Researcher: The target is Prolyl 4-hydroxylase alpha subunit Fe(2+) 2OG dioxygenase domain-containing protein: MKVINNVIPKKYQDQIEKMMLSLEFDWHFLDDITYALNGENDDPKRVEFPDAKGSPGFAHMFYHKPDGVDIMSKNYLFILPLLLSFVEEDNFELLRIKGGLLLPTGIGYNQPHIDADVPHKVGLYYVNESDGDTVFFNKNNQVEKRVQPKKGSVVIFDGSTYHASSCPLYHNKRVVINFNYV

The starting binder is a nanobody, with both chains numbered sequentially: EVQLVESGGGLVQPGGSLRLSCAASGFTSSKYIMAWFRQAPGKEREGVSGIYSNGDVKYYADSVKGRFTISSDNAKNTVYLQMNSLRPEDTAVYYCARLDLDSISTVEEGLFGYWGKGTLVTVSS

This is the structural model for those sequences.
Amino acid sequence: MKVINNVIPKKYQDQIEKMMLSLEFDWHFLDDITYALNGENDDPKRVEFPDAKGSPGFAHMFYHKPDGVDIMSKNYLFILPLLLSFVEEDNFELLRIKGGLLLPTGIGYNQPHIDADVPHKVGLYYVNESDGDTVFFNKNNQVEKRVQPKKGSVVIFDGSTYHASSCPLYHNKRVVINFNYV
Amino acid sequence: EVQLVESGGGLVQPGGSLRLSCAASGFTSSKYIMAWFRQAPGKEREGVSGIYSNGDVKYYADSVKGRFTISSDNAKNTVYLQMNSLRPEDTAVYYCARLDLDSISTVEEGLFGYWGKGTLVTVSS
Repeated sequence: MKVINNVIPKKYQDQIEKMMLSLEFDWHFLDDITYALNGENDDPKRVEFPDAKGSPGFAHMFYHKPDGVDIMSKNYLFILPLLLSFVEEDNFELLRIKGGLLLPTGIGYNQPHIDADVPHKVGLYYVNESDGDTVFFNKNNQVEKRVQPKKGSVVIFDGSTYHASSCPLYHNKRVVINFNYV
Repeated sequence: EVQLVESGGGLVQPGGSLRLSCAASGFTSSKYIMAWFRQAPGKEREGVSGIYSNGDVKYYADSVKGRFTISSDNAKNTVYLQMNSLRPEDTAVYYCARLDLDSISTVEEGLFGYWGKGTLVTVSS
């Protein structure tokens, strides 16, 4: 696990936040933020945690590859330099880029999951000043580590690591961009 | 001095094809994005397609997916846009643009710091 602060210049951080909070940005409501935009579970091997909560939220798919076909939002070109600022490999395969928005709808962590059932890496970028830790779990389904959101930071971790978001308690929104790549 | 030079624009009938080229010179960064933007009269400039310097990571606007293909020849420092099944709505000035990742700057016009002069594409019967 690696955390990089101020991974991109502050002006670019501010532009990403402004774009994602603008009236033109296409957010899609989900009854449970761990579900795919089509209402299906993002984690095909979803492990239920008895203390986890379901939270409504919003998602935006910048990039995904259903059935091997690349689908990109109009905002993908603008976000691509962020990805390229933290990916160290010259050759990588992009699997998915998902924006997430959580509101202050309760305490505790949301359902722990993995983003895909294939080997991958995760880059989780924190878009705004917020609280609501990202919680990481060990193989015994116990909390092993927490990462506090910090605007302009990315946490990079192995995709086999179960993780969960938490809703903000002291801010009115928590916005992230989740990058999945090989 | 750095330079981006577009070529390949012209007049074509609907359903026809054109291939745009953008020759880059004087750049030193090995990590960059090359992109095509277009601007029709009375409209805002819009992104059409982009390619990362590794040749593999690509972007296409919804309006051109399946019809346009971006590619690069790094030996020639040239990026191509193959435009097939052209429509009257594709009529615009097409601009080549470049963003060097080691010197990202944000301006009100967007992230791309280098621009060509543009090449006109007219799709008309």

Modeller: All the structures and binding effects discussed here are computed, and none is measured.

Researcher: The binder's Y59, in CDR2, rests against target M72, Y76 and L77. Would Y59K be a gain or a loss for binding?

Modeller: A large predicted loss, so the starting design remains the incumbent. No reliable binding pose emerges. A flexible, charged lysine is probably a poor substitute for an aromatic ring on this mostly nonpolar patch.

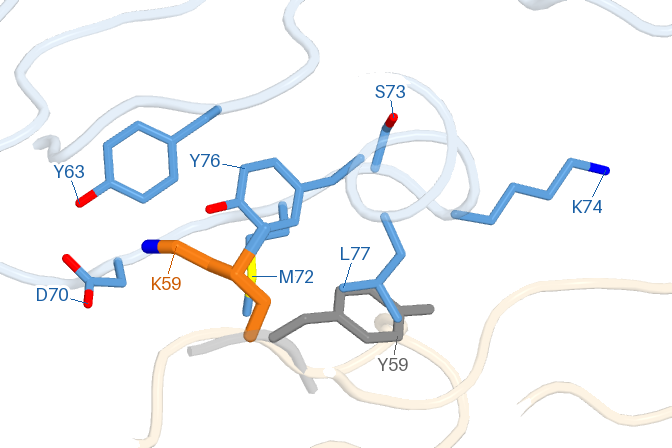
Y59K near target M72, Y76 and L77, with the old side chain gray, the new one orange and target residues blue. Dashes in these pictures mark polar contacts in a single prediction; the discussion ignores those that don't recur across predictions.

Researcher: Binder K58 in CDR2 grazes target M72 and Y76, while F112 in CDR3 contacts target L77. Does K58I/F112W impair binding?

Modeller: Yes, predicted binding is severely impaired, and the variant cannot be placed with confidence. Tryptophan may be too bulky beside target L77, but either mutation could be responsible.

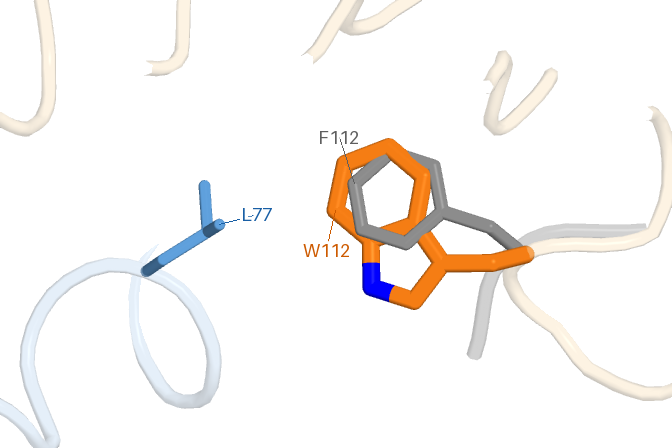
F112W beside target L77, with the variant laid onto the incumbent's pose.

Researcher: In the binder's CDR3, I104 touches target P9 and T106 touches target K11. Would I104V/T106F make a stronger or weaker binder?

Modeller: Much weaker, by prediction, with no dependable pose. Valine shortens one contacting side chain while phenylalanine greatly enlarges the other, and either could spoil the fit.

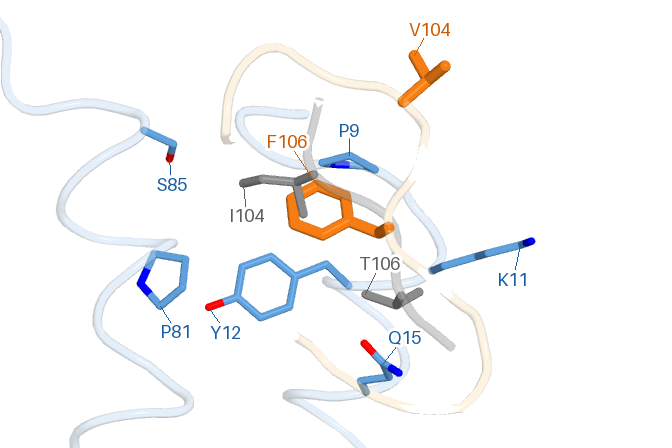
I104V/T106F near target P9, K11, Y12 and Q15.

Researcher: Binder L101, also in CDR3, lies against P81 and L84 on a target helix. Is L101P a gain or a loss?

Modeller: A large computed loss, leaving the binding geometry uncertain. Proline lacks leucine's reach and restricts the backbone, so it may both remove packing and distort the loop.

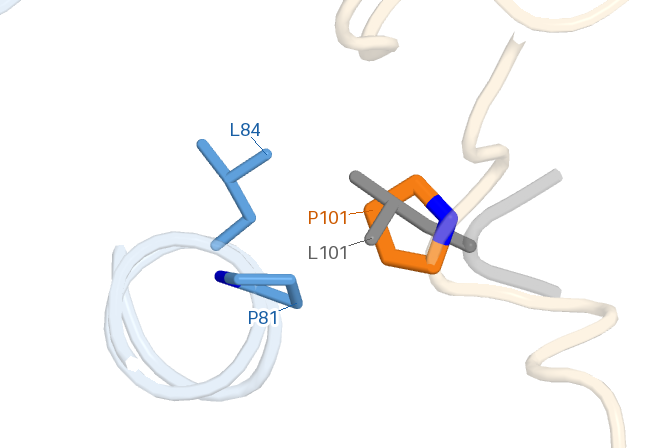
L101P beside target P81 and L84.

Researcher: Binder I33 in CDR1 meets target L80, P81 and L84, and binder I104 meets target P9. Does I33P/I104V impair binding?

Modeller: Yes, heavily in the prediction, and no credible pose is found. Proline could disturb the backbone at the end of CDR1. However, I104V appears in this and another poor variant, so it may share the blame.

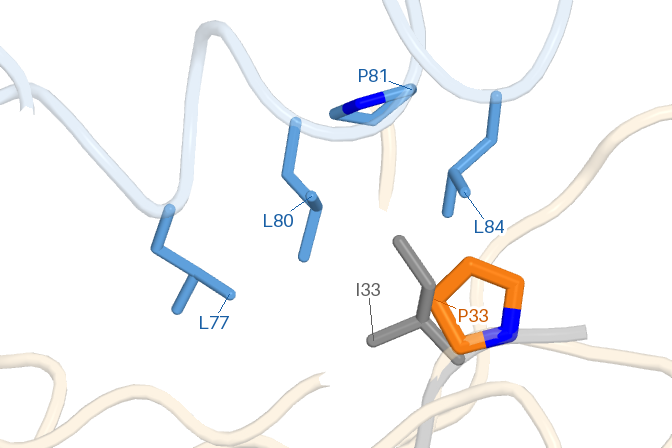
I33P near target L77, L80, P81 and L84, with the variant laid onto the incumbent's pose.

Researcher: Binder Y52 in CDR2 contacts target L84, and binder L101 contacts target P81 and L84. With Y52F/L101I, would you call the binder stronger or weaker?

Modeller: Weaker, as modelled. F52 keeps target L84 and adds F92, while I101 keeps L84 but loses P81. Reduced packing on the helix might matter, though the two mutations' effects cannot be separated here.

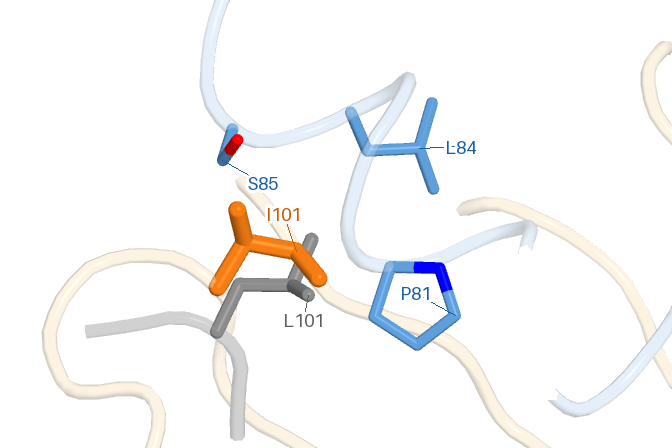
L101I, from Y52F/L101I, near target P81, L84 and S85.

Researcher: Back to binder I33, which sits on target L80, P81 and L84. Would I33L alone be a gain or a loss?

Modeller: Neither one in the prediction, so the starting design is still the incumbent. L33 retains only target P81, and binder F112 loses its contact with target L77. The contacts do not explain why this thinner packing is tolerated.

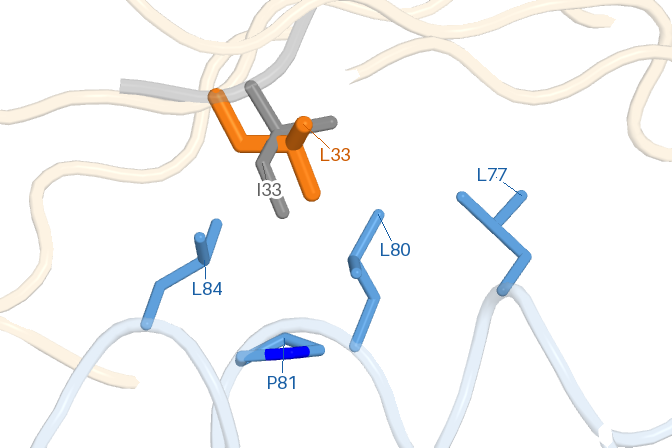
I33L near target L77, L80, P81 and L84.

Researcher: Binder D56 in CDR2 only brushes target N91, while binder L101 rests on target P81 and L84. Does D56S/L101I impair binding?

Modeller: No, it improves predicted binding, and this variant becomes the incumbent. S56 lightly touches target F92, and I101 holds both P81 and L84. Removing a charge near a hydrophobic patch may help, as may isoleucine's different shape, but neither mutation can be credited alone.

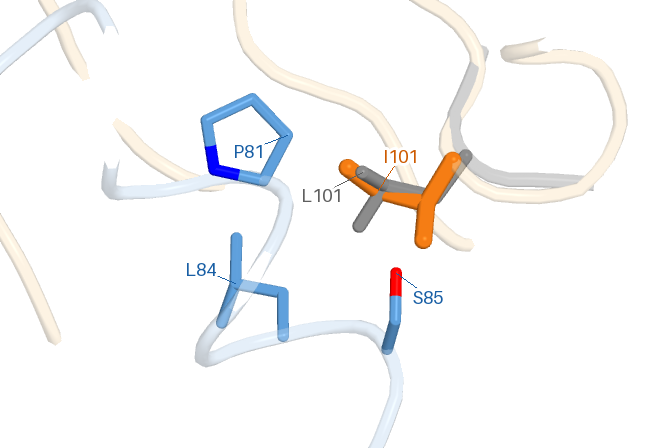
L101I, from D56S/L101I, near target P81, L84 and S85.

Researcher: In that incumbent, Y59 contacts target M72, Y76 and L77, and L111 in CDR3 contacts target Y12 and F78. Is the binder stronger or weaker with Y59F/L111G?

Modeller: It is predicted to be far weaker, with no trustworthy pose. Glycine removes a whole side chain from two target aromatics and may loosen the loop. That seems the more drastic mutation, although losing the tyrosine hydroxyl could also count.

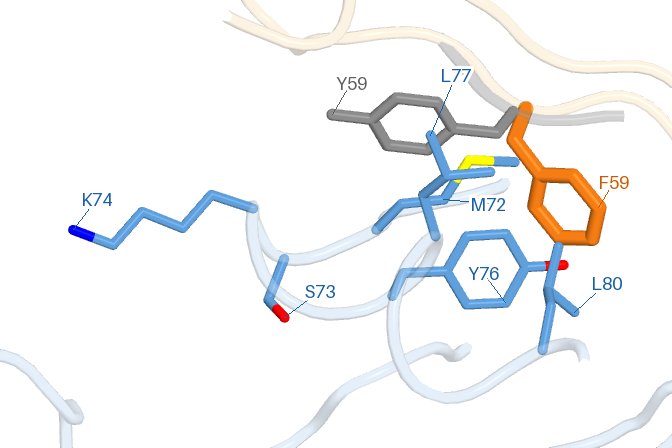
Y59F near target M72, Y76 and L77, with the variant laid onto the incumbent's pose.

Researcher: Suppose only binder Y59 changes, on that same patch of target M72, Y76 and L77. Is Y59T a gain or a loss?

Modeller: A large predicted loss. T59 reaches only target Y76, which suggests that threonine is too small to cover the surface the ring covers.

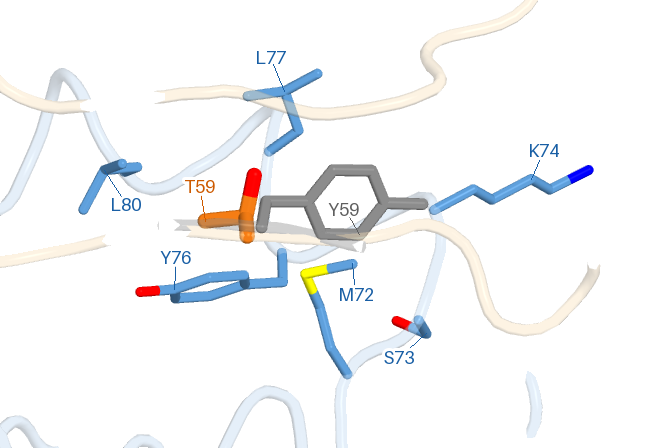
Y59T near target M72, Y76, L77 and L80.

Researcher: Does Y59Q, which puts a longer polar side chain at the same position, impair binding?

Modeller: Yes, computed binding falls sharply. Q59 still touches target M72, Y76 and L77, so the contacts alone do not explain it. Taken with lysine and threonine, this suggests the patch needs a broad, largely nonpolar face, and merely reaching it is not enough.

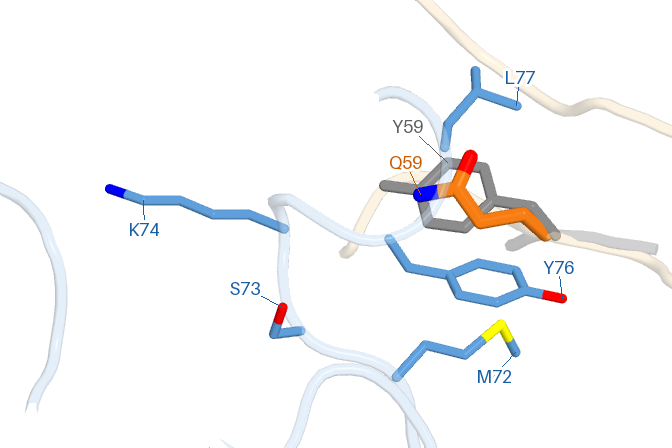
Y59Q near target M72, K74, Y76 and L77.

Researcher: Binder L99 in CDR3 sits against target P81. Would L99Y give a stronger or weaker binder?

Modeller: Much weaker, as predicted here. Y99 still meets target P81, but the pose shifts. Binder F37 gains target L77, and binder K58 gains target L80 and a backbone hydrogen bond to target Y76. Meanwhile binder V57 loses target L80 and F92, and binder I101 loses target P81. The larger ring probably forces a rearrangement whose new contacts cannot repay those lost.

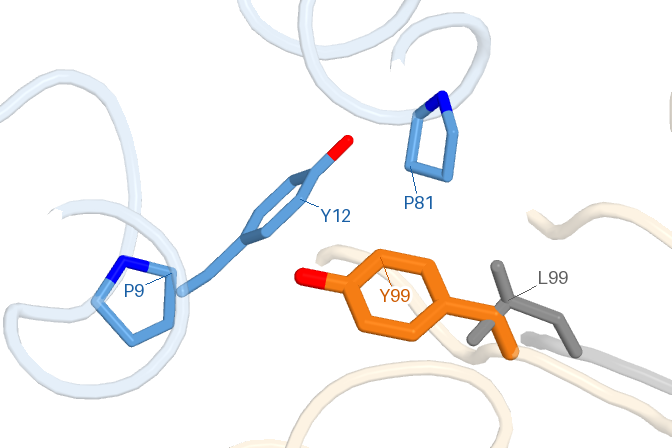
L99Y near target P9, Y12 and P81.

Researcher: Binder K31 in CDR1 donates a hydrogen bond to the backbone of target L84. Would K31R be a gain or a loss?

Modeller: A predicted gain, and K31R joins D56S/L101I in the incumbent. R31 makes the same backbone bond, so no new contact accounts for the improvement. Arginine keeps the positive charge, and its longer reach and additional donors may give better bonding geometry.

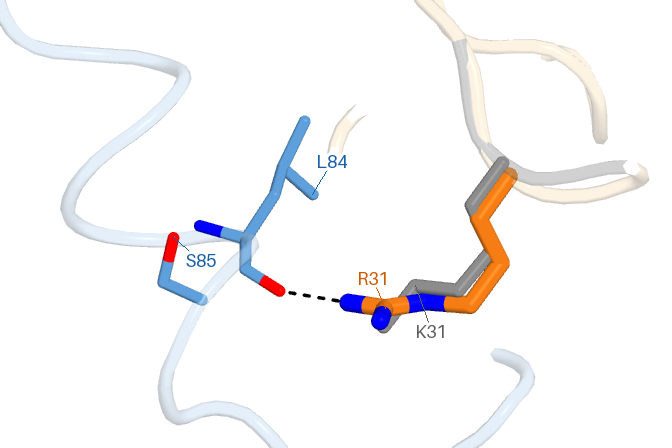
K31R beside target L84 and S85.

Researcher: Binder I104 now contacts target P9 and Y12, while G113, also in CDR3, has no lasting contact with the target. Does I104L/G113P impair binding?

Modeller: No, predicted binding is left about the same, and neither mutation is carried forward. L104 keeps target P9 and Y12 and adds P81, while P113 makes no steady contact. A similarly sized hydrophobic residue seems acceptable at 104, though the two mutations could offset each other.

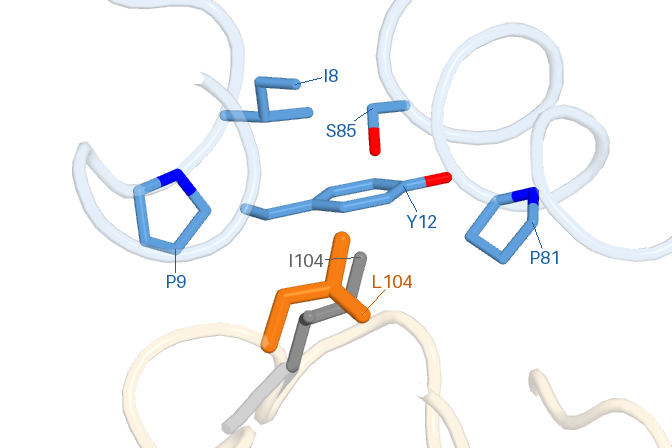
I104L near target P9, Y12 and P81.

Researcher: If L99G removed the binder side chain that rests on target P81, would the result be stronger or weaker?

Modeller: Far weaker by computation, without a reliable pose. Glycine probably leaves a cavity and makes CDR3 more flexible. Since tyrosine also fares badly, this position appears to need something close to leucine's size.

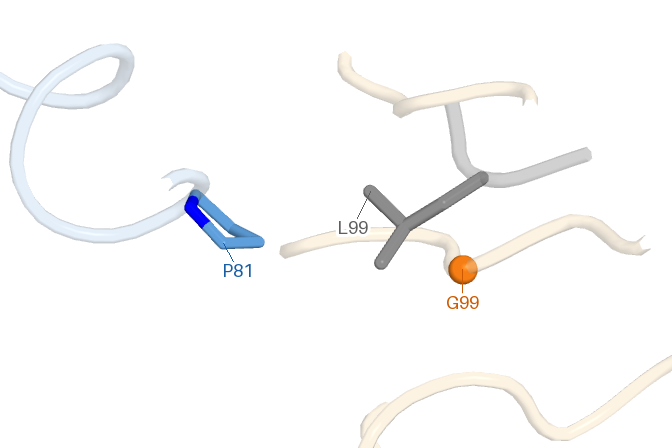
L99G beside target P81.

Researcher: Binder V57 in CDR2 touches target Y76, L80 and F92. Is V57L a gain or a loss?

Modeller: A gain in predicted binding, so V57L is added to the incumbent. L57 keeps target L80 and F92, gives up Y76 and reaches L84 and L94, while binder I33 loses target L80. The longer side chain likely fills the hydrophobic space between the target's helix and strand more fully.

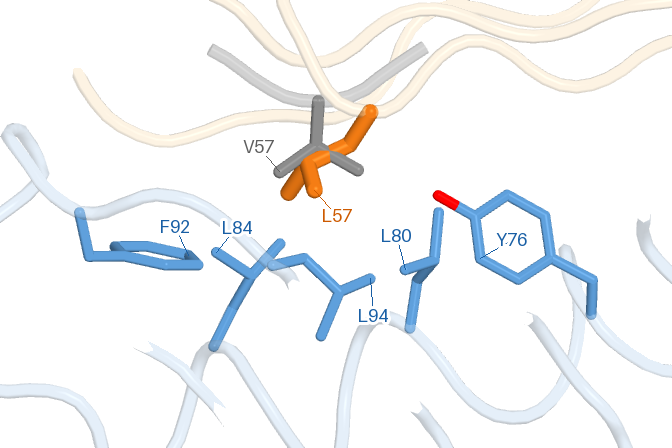
V57L among target Y76, L80, L84, F92 and L94.

Researcher: Binder Y52 now lies against target L84 and D90 and forms a hydrogen bond with D90. Does Y52F alone impair binding?

Modeller: No, modelled binding is comparable, and the incumbent keeps its tyrosine. F52 retains both packing contacts without the hydrogen bond, and binder R31 gains a contact with target D90. The hydroxyl seems dispensable in this setting, perhaps because arginine compensates.

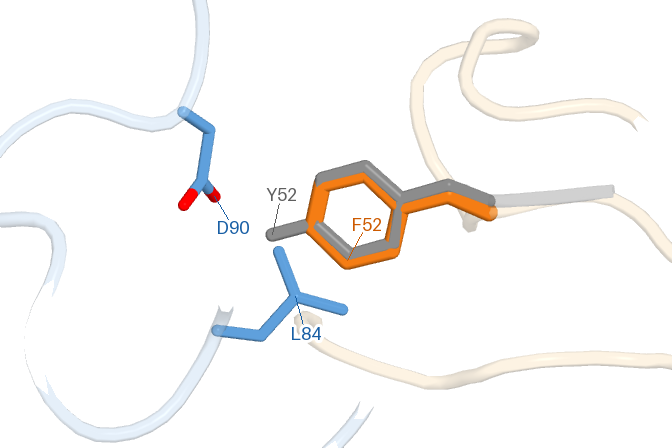
Y52F beside target L84 and D90.

Researcher: Binder L57 contacts target L80, L84, F92 and L94, and binder I101 contacts target P81 and L84. Would L57I/I101T be stronger or weaker?

Modeller: Much weaker in the prediction, so the incumbent stands. I57 keeps only target L80 and F92, and T101 only L84. Binder F112 loses target L77, although binder I33 regains target L80 and binder N54 gains a hydrogen bond to target N91. Branching nearer the backbone may cost reach at 57, and threonine is smaller and more polar at 101. Either could drive the loss.

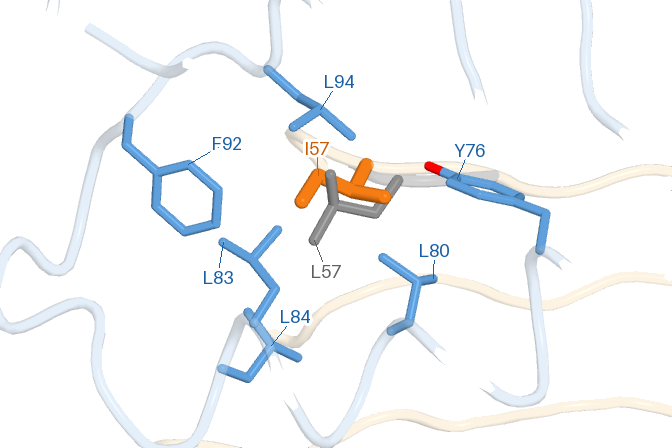
L57I among target L80, L84, F92 and L94.

Researcher: Which design is best overall?

Modeller: The incumbent carrying K31R/D56S/V57L/L101I, which has a confidently modelled interface and is predicted to bind far better than the start: EVQLVESGGGLVQPGGSLRLSCAASGFTSSRYIMAWFRQAPGKEREGVSGIYSNGSLKYYADSVKGRFTISSDNAKNTVYLQMNSLRPEDTAVYYCARLDIDSISTVEEGLFGYWGKGTLVTVSS

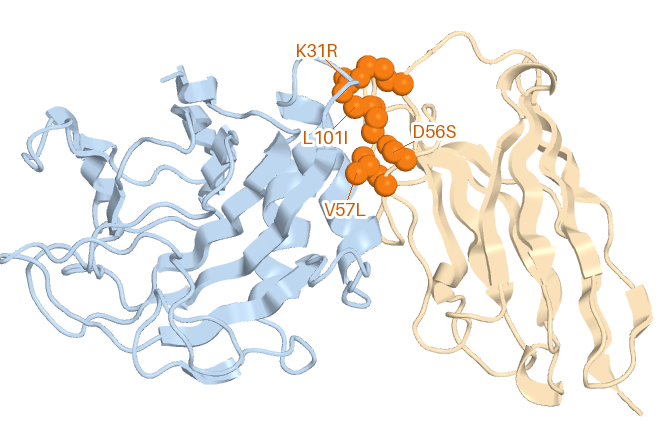
The whole final complex, with the target pale blue, the binder pale orange and the K31R/D56S/V57L/L101I side chains as orange spheres.

Researcher: What does this target want from a binder?

Modeller: The predictions favor closely fitted hydrophobic side chains along the target helix from Y76 to L84. On the binder, that means leucine at 57 reaching target F92 and L94, tyrosine at 59 covering target M72, Y76 and L77, and leucine at 99 on target P81. Isoleucine or leucine suits binder positions 33 and 101, and either tyrosine or phenylalanine serves at 52 in the final setting.

The binder's I104, T106, L111 and F112 extend the interface over target P9, K11, Y12, L77 and F78, though their individual importance is not isolated. Polar contacts complete it: binder R31, favored over lysine, bonds to the backbone of target L84 and forms a salt bridge with target D90 in the final model. Binder N54 bonds to that aspartate's backbone, and binder V107 makes a backbone hydrogen bond to target Q15. Serine at 56 is supported only together with L101I.

The predictions argue against polar or charged nonaromatic residues at 59, much larger or smaller residues at 99, and proline at 101. Paired mutations also suggest caution with proline at 33, isoleucine at 57, smaller side chains at 101, 104 or 111, and added bulk at 106 or 112.